# Editing a minibinder against a sigma 54 modulation protein

The surface covered by this binder lay on the sigma 54 modulation protein / S30EA ribosomal protein from Pseudonocardiaceae. It consisted of a glycine-containing loop, the helix following it, the start of another helix and a lysine on a nearby strand.

Target sequence, possibly one domain of the protein: MQIQVNTDHNIHGGEGLATYVTTDLESSLSRFSGWLTRVEVHLSEDGGSKPEDKKCVIEARPGGKQPVAVTHHATTVDDAYAGAASKLGRVLDSRYSRAHDHKGSDSIRHMPAPEDPELVGVIEDEPRD

Starting minibinder, 72 residues: SDREKLERIIEELERLYRKNGGNLSDEQVVDFIDKNYGVREVVRLLRRGESRNRFLQHILLGAAEKMEREMQ

Predicted starting complex, target first:
């Protein structure tokens, strides 16, 4: 799995940022390393006055397959990266499971409104989460 | 103590990071290193301890190692 880190001219951090992201992704995506060929990280900053003006886009390429891309905005570079990396992991888990399990339904969608703890206590045979 | 120094340095760097909108250049980190302890002391401290903020630790170490290469 090859990891490339690209930053817009407004995003700084140099070798330290690239090393951190590469090392963190190698660890967090290691279970997909035999499936992914390339991961590209793009960090940028909007020039506006928005508080969440840092943006991270991560594109992952399964071998011979269409890429998966995620985007996250945050107030800091590390939070933008961390949010995007978390989203990517979840998307890859889902895509990997469907490719290997081929289930028609993988979760209970109509969950009871879990804002009612008394409902949970009254109905012990609630559907599994 | 060396641990107290490292913790203080990372806390100060975190404040600078937040003040600059969550984005620090190598030049800003280099200036930070020069104003506080210099590159040799920062490298020495980073080799002896780990910060809770692994991100800023990597930022700091990367800049310090670059400074050392350019001094040679």
């Amino acid at each position: 799995m090859q990891i490339q880190v690209n930053t817009d001219h407004n995003i700084h951090g140099g070798e330290g940022l690239a090393t951190y992201v590469t090392t963190d992704l190698e660890s967090s995506l290691s279970r997909f390393s035999g499936w992914l060929t390339r991961v590209e990280v793009h960090l940028s900053e909007d020039g506006g006055s928005k508080p969440e003006d840092k943006k991270c886009v991560i594109e992952a390429r399964p071998g011979g397959k269409q890429p998966v891309a995620v985007t996250h905005h945050a107030t800091t570079v590390d939070d933008a990266y961390a949010g995007a990396a978390s989203k990517l992991g979840r998307v890859l888990d889902s895509r990997y499971s469907r490719a290997h399990d081929h289930k028609g339904s993988d979760s209970i969608r109509h969950m009871p409104a879990p804002e009612d703890p008394e409902l949970v206590g009254v109905i012990e045979d609630e559907p599994r989460d | 103590s060396d641990r107290e120094k490292l913790e203080r340095i990372i806390e100060e760097l975190e404040r600078l990071y937040r003040k600059n909108g969550g984005n620090l250049s190598d030049e800003q980190v280099v200036d930070f290193i020069d104003k506080n302890y210099g590159v040799r002391e920062v490298v020495r401290l980073l080799r002896r301890g780990e910060s809770r903020n692994r991100f800023l630790q990597h930022i700091l170490l990367g800049a310090a190692e670059k400074m050392e290469r350019e001094m040679q």

The binder's loop from Gly21 to Ser25 ran along target Asn10 to Gly13 and also reached target Lys54 and Val77. Binder Tyr17 met target Thr76 to Asp78, while the binder's fourth helix covered target Glu15, Leu17 and Tyr20.

All structures and binding effects described here, however plausible, were computed rather than measured. Each candidate was made from the best design at that point, called the parent.

## The first helix and the binding loop

Following two edits, tyrosine 17 to glutamate and serine 25 to asparagine, predicted binding was greatly reduced. In the parent's first helix, Tyr17 had rested against target Thr76 and Asp78, hydrogen bonding to the backbone of Val77 and Asp78 and to the Asp78 side chain. Binder Ser25 had touched target His12. The candidate could not be placed reliably on the target. A glutamate beside Asp78 might have been repelled, but this pair could not separate the two edits.

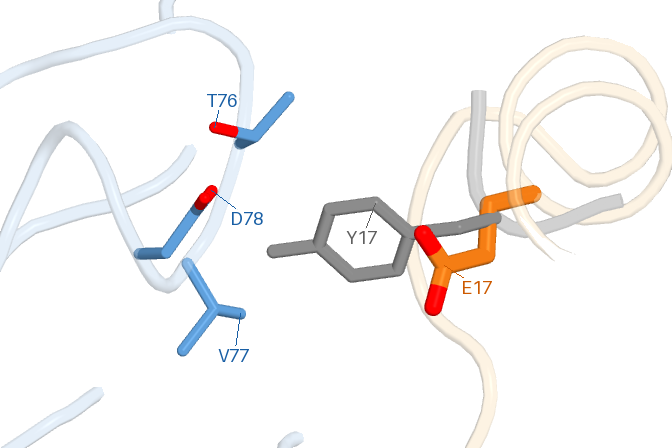
Tyrosine 17 to glutamate, laid onto the parent's pose, with the old side chain gray, the new one orange and target Thr76, Val77 and Asp78 blue. These views use one predicted model apiece and draw its polar contacts as dashes; the text goes by what most predictions agree on, which may be fewer bonds.

The next candidate evaluated, leucine 24 to arginine, was predicted to bind far more weakly than the parent. This binder loop residue had shared a backbone hydrogen bond with target Gly13, and with arginine no dependable complex emerged. Arginine has the same backbone groups, so the leucine side chain may have helped hold the loop in shape.

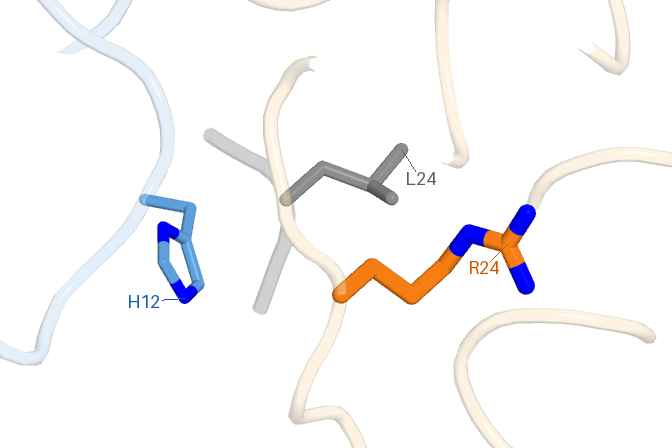
Leucine 24 to arginine, shown with target His12.

## The target's helices and the edges of the loop

For the binder carrying phenylalanine 55 to arginine, modelled association was strongly disfavored relative to the parent. From the fourth helix, the phenyl ring had nestled against target Leu17, Tyr20 and Asp78. Arginine might in principle have paired with that aspartate, yet the candidate had no convincing placement. A flexible, charged side chain was probably a poor substitute for a ring on this largely nonpolar patch.

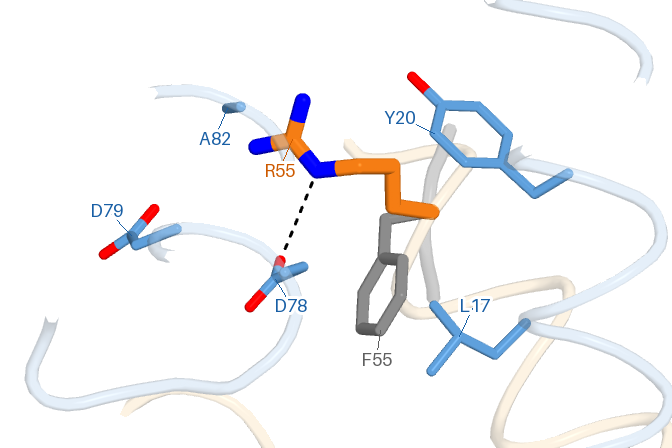
Phenylalanine 55 to arginine among target Leu17, Tyr20, Asp78, Asp79 and Ala82.

Per the model, aspartate 26 to leucine probably lowered affinity. Asp26, in the binder's second helix, had only grazed target Gly13, Gly14 and Glu15, and the leucine version had an uncertain binding geometry. Such light contacts did not explain the loss, although a short polar residue may have suited the backbone there better than a greasy one.

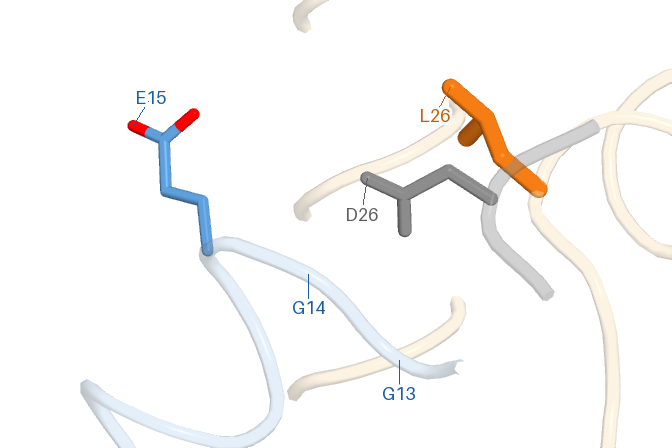
Aspartate 26 to leucine beside target Gly13, Gly14 and Glu15.

The binder with glycine 22 to alanine and arginine 69 to lysine was a weaker predicted hit than the parent. Loop residue Gly22 had bonded backbone to backbone with target Val77, and Arg69 in the fourth helix had formed a salt bridge with target Glu15. No trustworthy arrangement was found for the candidate. Alanine could have crowded the loop, or the shorter lysine could have reached the glutamate less well, and neither could be blamed alone.

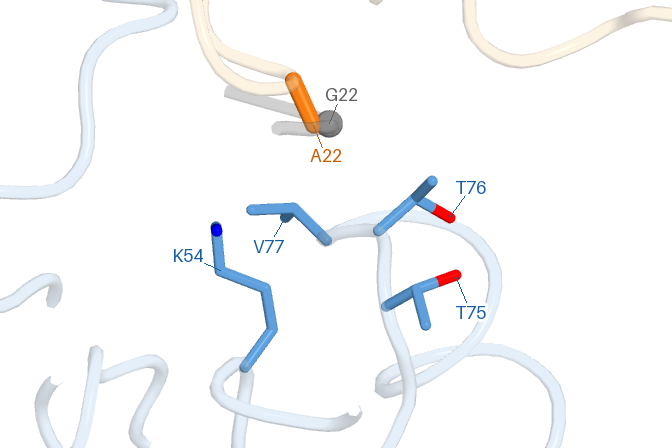
Glycine 22 to alanine with target Lys54, Thr75, Thr76 and Val77.

Once arginine 3 to lysine and glycine 62 to serine were introduced, binding was expected to increase relative to the parent. Binder position 3, in the first helix, had no lasting contact with the target in either form, and position 62, in the fourth, only brushed target Gly16 before and after.

The differences appeared elsewhere. Binder His58 settled against target Gly16 and gained hydrogen bonds to its backbone and to Thr19, while binder Ile59 left target Leu17 and binder Arg69 lost its salt bridge. This suggested that the fourth helix had shifted, though neither edit was tested alone. Both were carried forward in the new parent.

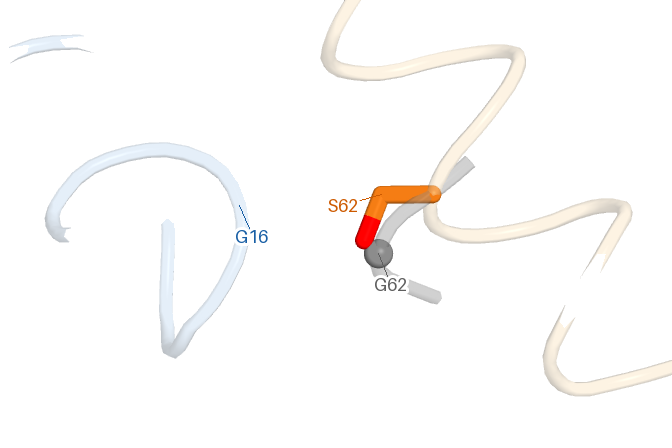
Glycine 62 to serine next to target Gly16.

## The loop against target His12

Following asparagine 23 to aspartate, predicted binding was greatly enhanced. In the parent, binder Asn23 had lain against target His12 and hydrogen bonded to the backbone of Asn10 and His12. Aspartate bonded to the backbone of His12 and Gly13 and fitted against Ile11, His12 and Val77. Around it, binder Tyr17 gained packing with target Val77, binder Asp26 met target Gly14, and binder Leu24 recovered the backbone bond to Gly13 seen in the starting design.

A carboxylate accepts hydrogen bonds through both oxygens, which suits neighboring backbone NH groups and may have seated the whole loop more closely. This candidate became the parent.

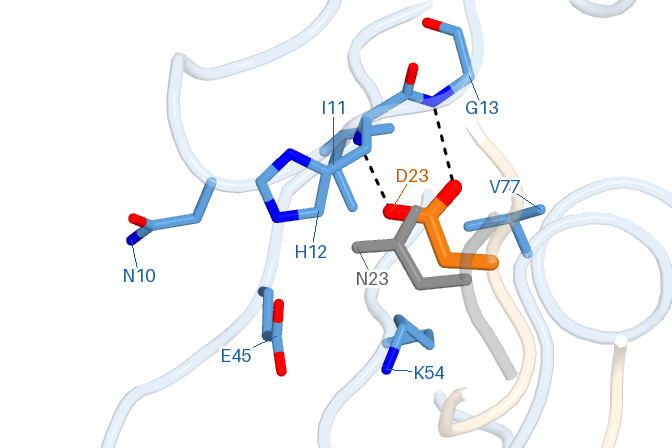
Asparagine 23 to aspartate with target Asn10 to Gly13, Glu45, Lys54 and Val77.

When serine 25 to threonine was evaluated, the candidate was predicted to bind far more weakly than the parent. Either residue touched target His12, but the neighbors suffered: binder Asp23 lost target Val77, Leu24 lost its bond to target Gly13, and Asp26 lost target Gly14. Binder Arg18 picked up a contact with target Thr76 and a salt bridge with Asp79, evidently without compensating. Threonine's extra methyl group, close to the backbone, probably disturbed the loop's fit.

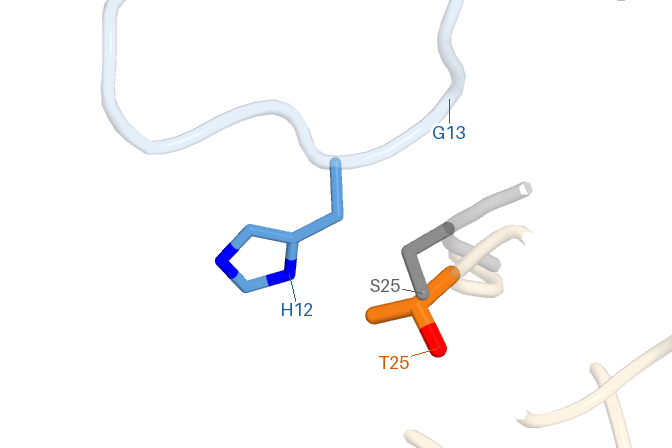
Serine 25 to threonine beside target His12 and Gly13.

## The patch around target Tyr20

For the binder carrying phenylalanine 55 to tyrosine and methionine 71 to alanine, computed association was on par with the parent. Tyrosine kept the ring's contacts with target Leu17, Tyr20 and Asp78 and added Val77. Binder position 71, late in the fourth helix, made no persistent contact either way. Keeping an aromatic ring appeared to preserve the packing, but neither edit was retained.

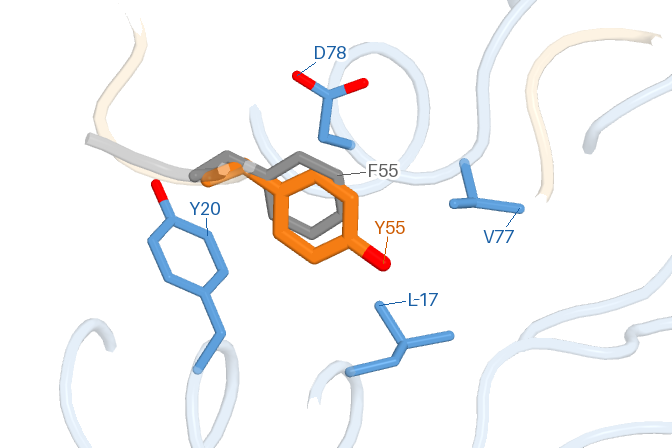
Phenylalanine 55 to tyrosine with target Leu17, Tyr20, Val77 and Asp78.

Per the model, serine 25 to threonine together with phenylalanine 55 to tyrosine probably lowered affinity by a large margin. Tyr55 again added target Val77 to the ring's contacts, but Thr25 only skimmed target His12. Binder Asp23 lost target Ile11, and the links from binder Leu24 and Asp26 to target Gly13 and Gly14 disappeared again. Since threonine alone had done similar damage, it was the likely cause.

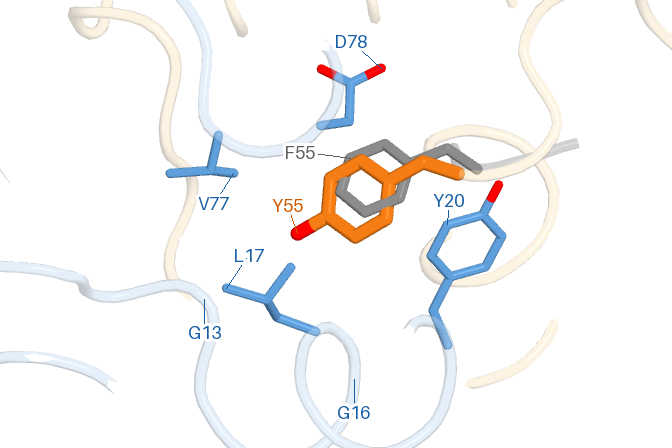
Phenylalanine 55 to tyrosine with target Gly13, Gly16, Leu17, Tyr20, Val77 and Asp78.

## Loop side chains and the aromatic contact

The binder with leucine 24 to serine was a far weaker predicted hit than the parent. Where Leu24 had made its backbone bond to target Gly13, the serine candidate gave no reliable complex to inspect. A small polar residue thus appeared to be a poor replacement, as the long charged one had been earlier.

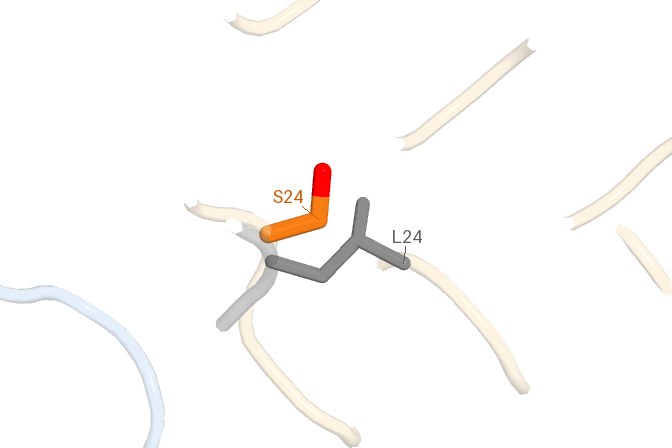
Leucine 24 to serine, laid onto the parent's pose.

Once leucine 24 to alanine was considered, binding was expected to fall steeply relative to the parent. Ala24 lacked the backbone bond and made only glancing contact with target His12 and Gly13. The effect spread to binder Tyr17, which lost its packing with target Thr76 and Val77 and its bond to the Val77 backbone. Taken with arginine and serine, this suggested that leucine's nonpolar bulk supported the binder's own shape, positioning both the loop and the tyrosine.

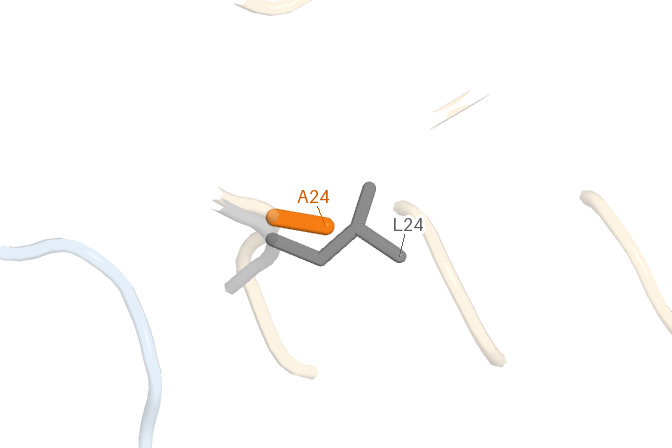
Leucine 24 to alanine, with no target residue near enough to be drawn.

Following serine 25 to glutamine, predicted binding was reduced. Glutamine leaned on target His12 as serine had, and no other contact changed, so the contacts left this loss unexplained.

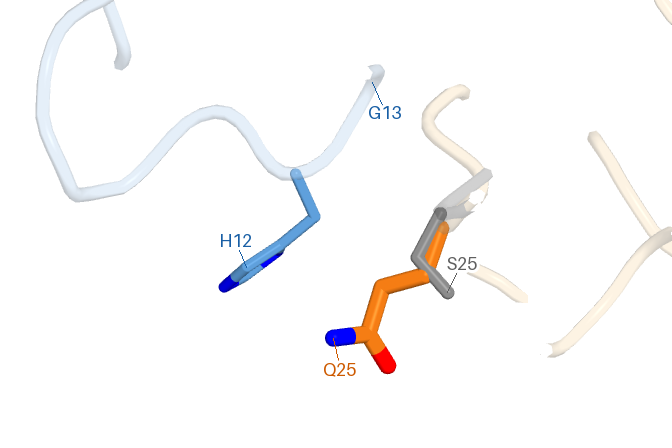
Serine 25 to glutamine near target His12 and Gly13.

Serine 25 to histidine was evaluated next, and this candidate bound more weakly than the parent in the model. The ring kept the contact with target His12, but binder Asp26 no longer rested on target Gly14. The larger side chain may have nudged the adjoining helix away.

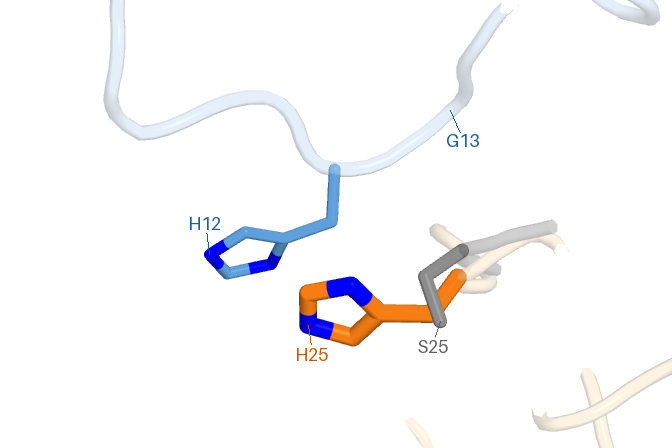
Serine 25 to histidine alongside target His12 and Gly13.

For the binder carrying phenylalanine 55 to tyrosine alone, predicted association was about level with the parent. The ring again met target Val77 as well as Leu17, Tyr20 and Asp78. Binder Asp26 also gained contact with target Glu15, and binder Arg54 formed a salt bridge with target Asp24. These additions brought no clear advantage, so phenylalanine stayed.

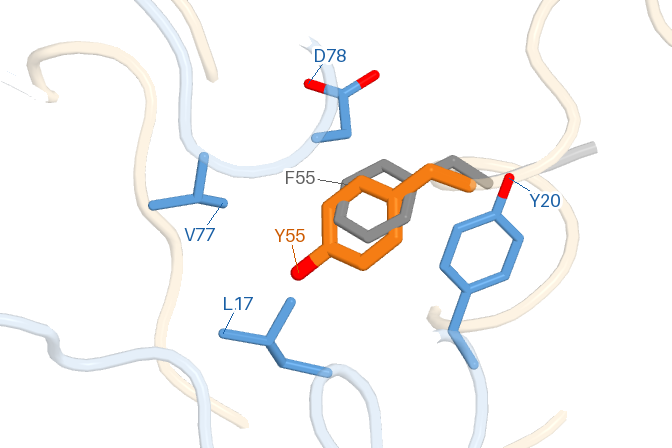
Phenylalanine 55 to tyrosine amid target Leu17, Tyr20, Val77 and Asp78.

Per the model, serine 25 to leucine probably lowered affinity sharply. Leucine still touched target His12, but binder Asp23 parted from target Ile11, Leu24 lost its bond to target Gly13, and Asp26 came off target Gly14. Every replacement tried for Ser25 was larger than serine, which pointed to limited room. Among the single edits there, the most damaging, threonine and leucine, were also those that broke the neighboring backbone bond.

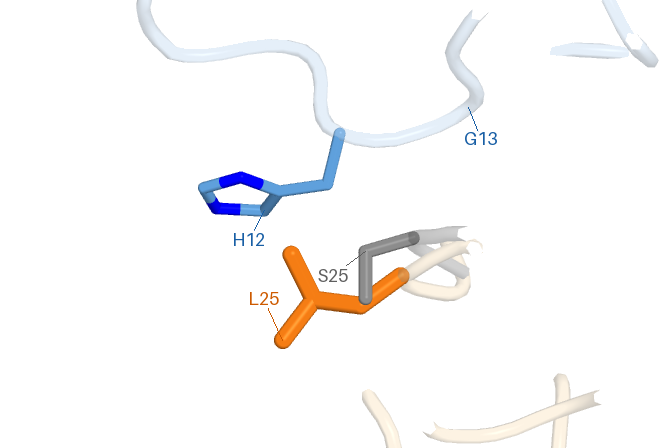
Serine 25 to leucine with target His12 and Gly13.

## Around target Val77 and the rim

The binder with glycine 22 to aspartate was a much weaker predicted hit than the parent. Glycine had made a backbone hydrogen bond with target Val77, whereas the aspartate candidate had no well-defined position. As may have happened with alanine, a side chain probably obstructed this close approach or disfavored the loop's turn.

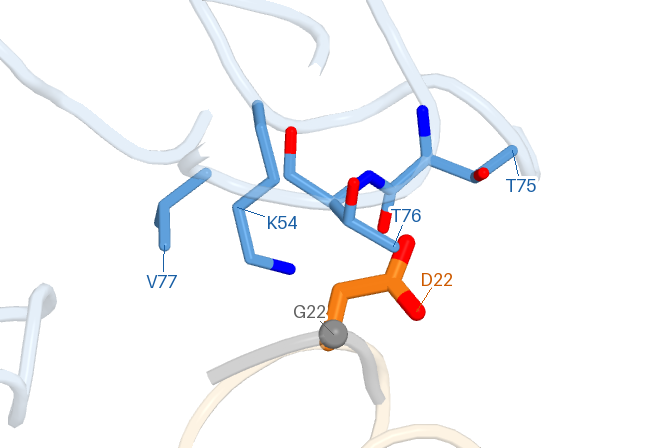
Glycine 22 to aspartate, laid onto the parent's pose, with target Lys54, Thr75, Thr76 and Val77.

Once tyrosine 17 to glutamate was considered alone, binding was expected to decrease greatly relative to the parent. The tyrosine had covered target Thr76, Val77 and Asp78 and hydrogen bonded to the latter two, and without it no credible complex was obtained. This edit was therefore damaging even with binder Ser25 intact. Glutamate presumably lacked the ring's reach and packing surface, while bringing negative charge toward Asp78.

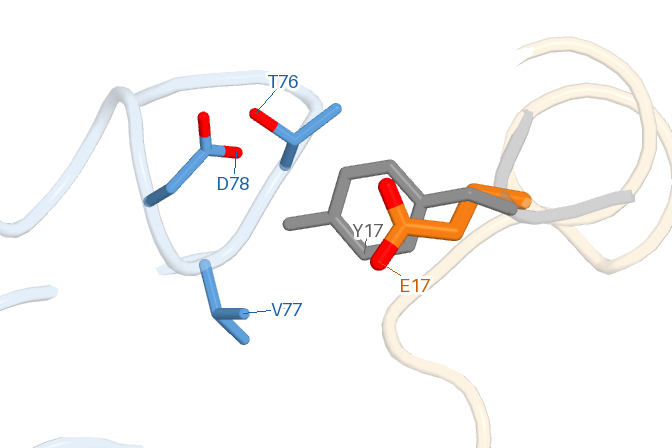
Tyrosine 17 to glutamate, laid onto the parent's pose, beside target Thr76, Val77 and Asp78.

Following arginine 54 to methionine, predicted binding was reduced. Both side chains, on the binder's fourth helix, made only faint contact with target Tyr20, and binder Ile59 regained its packing with target Leu17. The contacts did not account for the decline, although losing a positive charge within reach of target Asp24 could have contributed. The parent was kept.

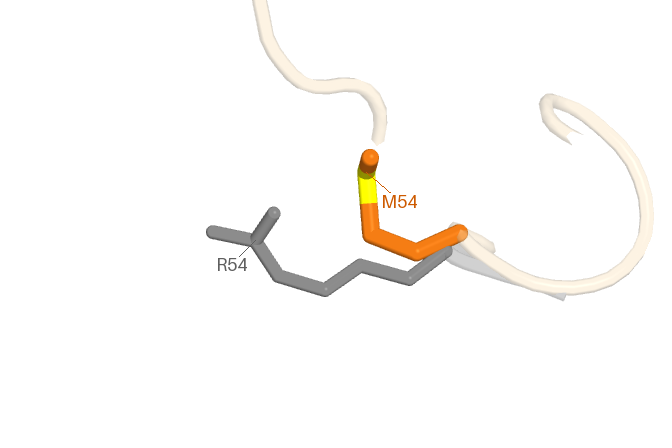
Arginine 54 to methionine, with no target residue near enough to be drawn.

## The whole interface

The best design carried arginine 3 to lysine, asparagine 23 to aspartate and glycine 62 to serine. It was predicted to bind far better than the starting design, with a confidently modelled interface.

Final sequence: SDKEKLERIIEELERLYRKNGGDLSDEQVVDFIDKNYGVREVVRLLRRGESRNRFLQHILLSAAEKMEREMQ

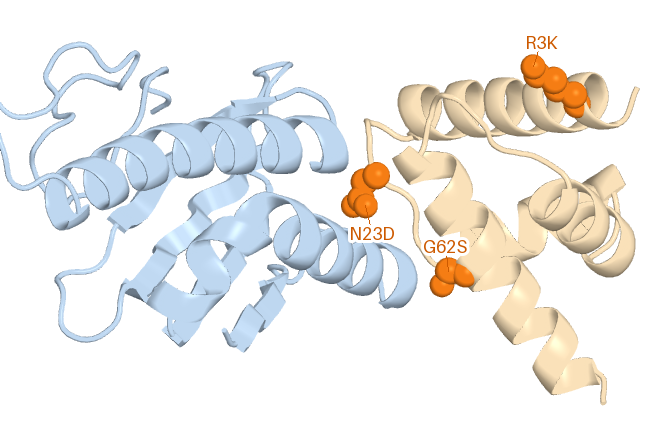
The final complex, with the target pale blue, the binder pale orange and the side chains that differ from the start as orange spheres.

The predictions favored a binder loop fitted closely to the target's backbone. Aspartate at binder position 23, bonding to target His12 and Gly13, gave the clearest gain. Around it, the preferred residues were glycine at 22 against target Val77, a bulky nonpolar leucine at 24, a small serine at 25 and aspartate rather than leucine at 26. The backbone of binder Gly21 also bonded to target Lys54, though that position was never varied.

Beyond the loop, the predictions favored two aromatic anchors on the binder: tyrosine at 17 against target Thr76 to Asp78, and either phenylalanine or tyrosine at 55 against target Leu17 and Tyr20. Binder His58, also never varied, added hydrogen bonds along that target helix, and arginine was preferred to methionine at 54. They argued against charged replacements for either anchor, a side chain at 22, small or charged residues at 24, and added bulk at 25.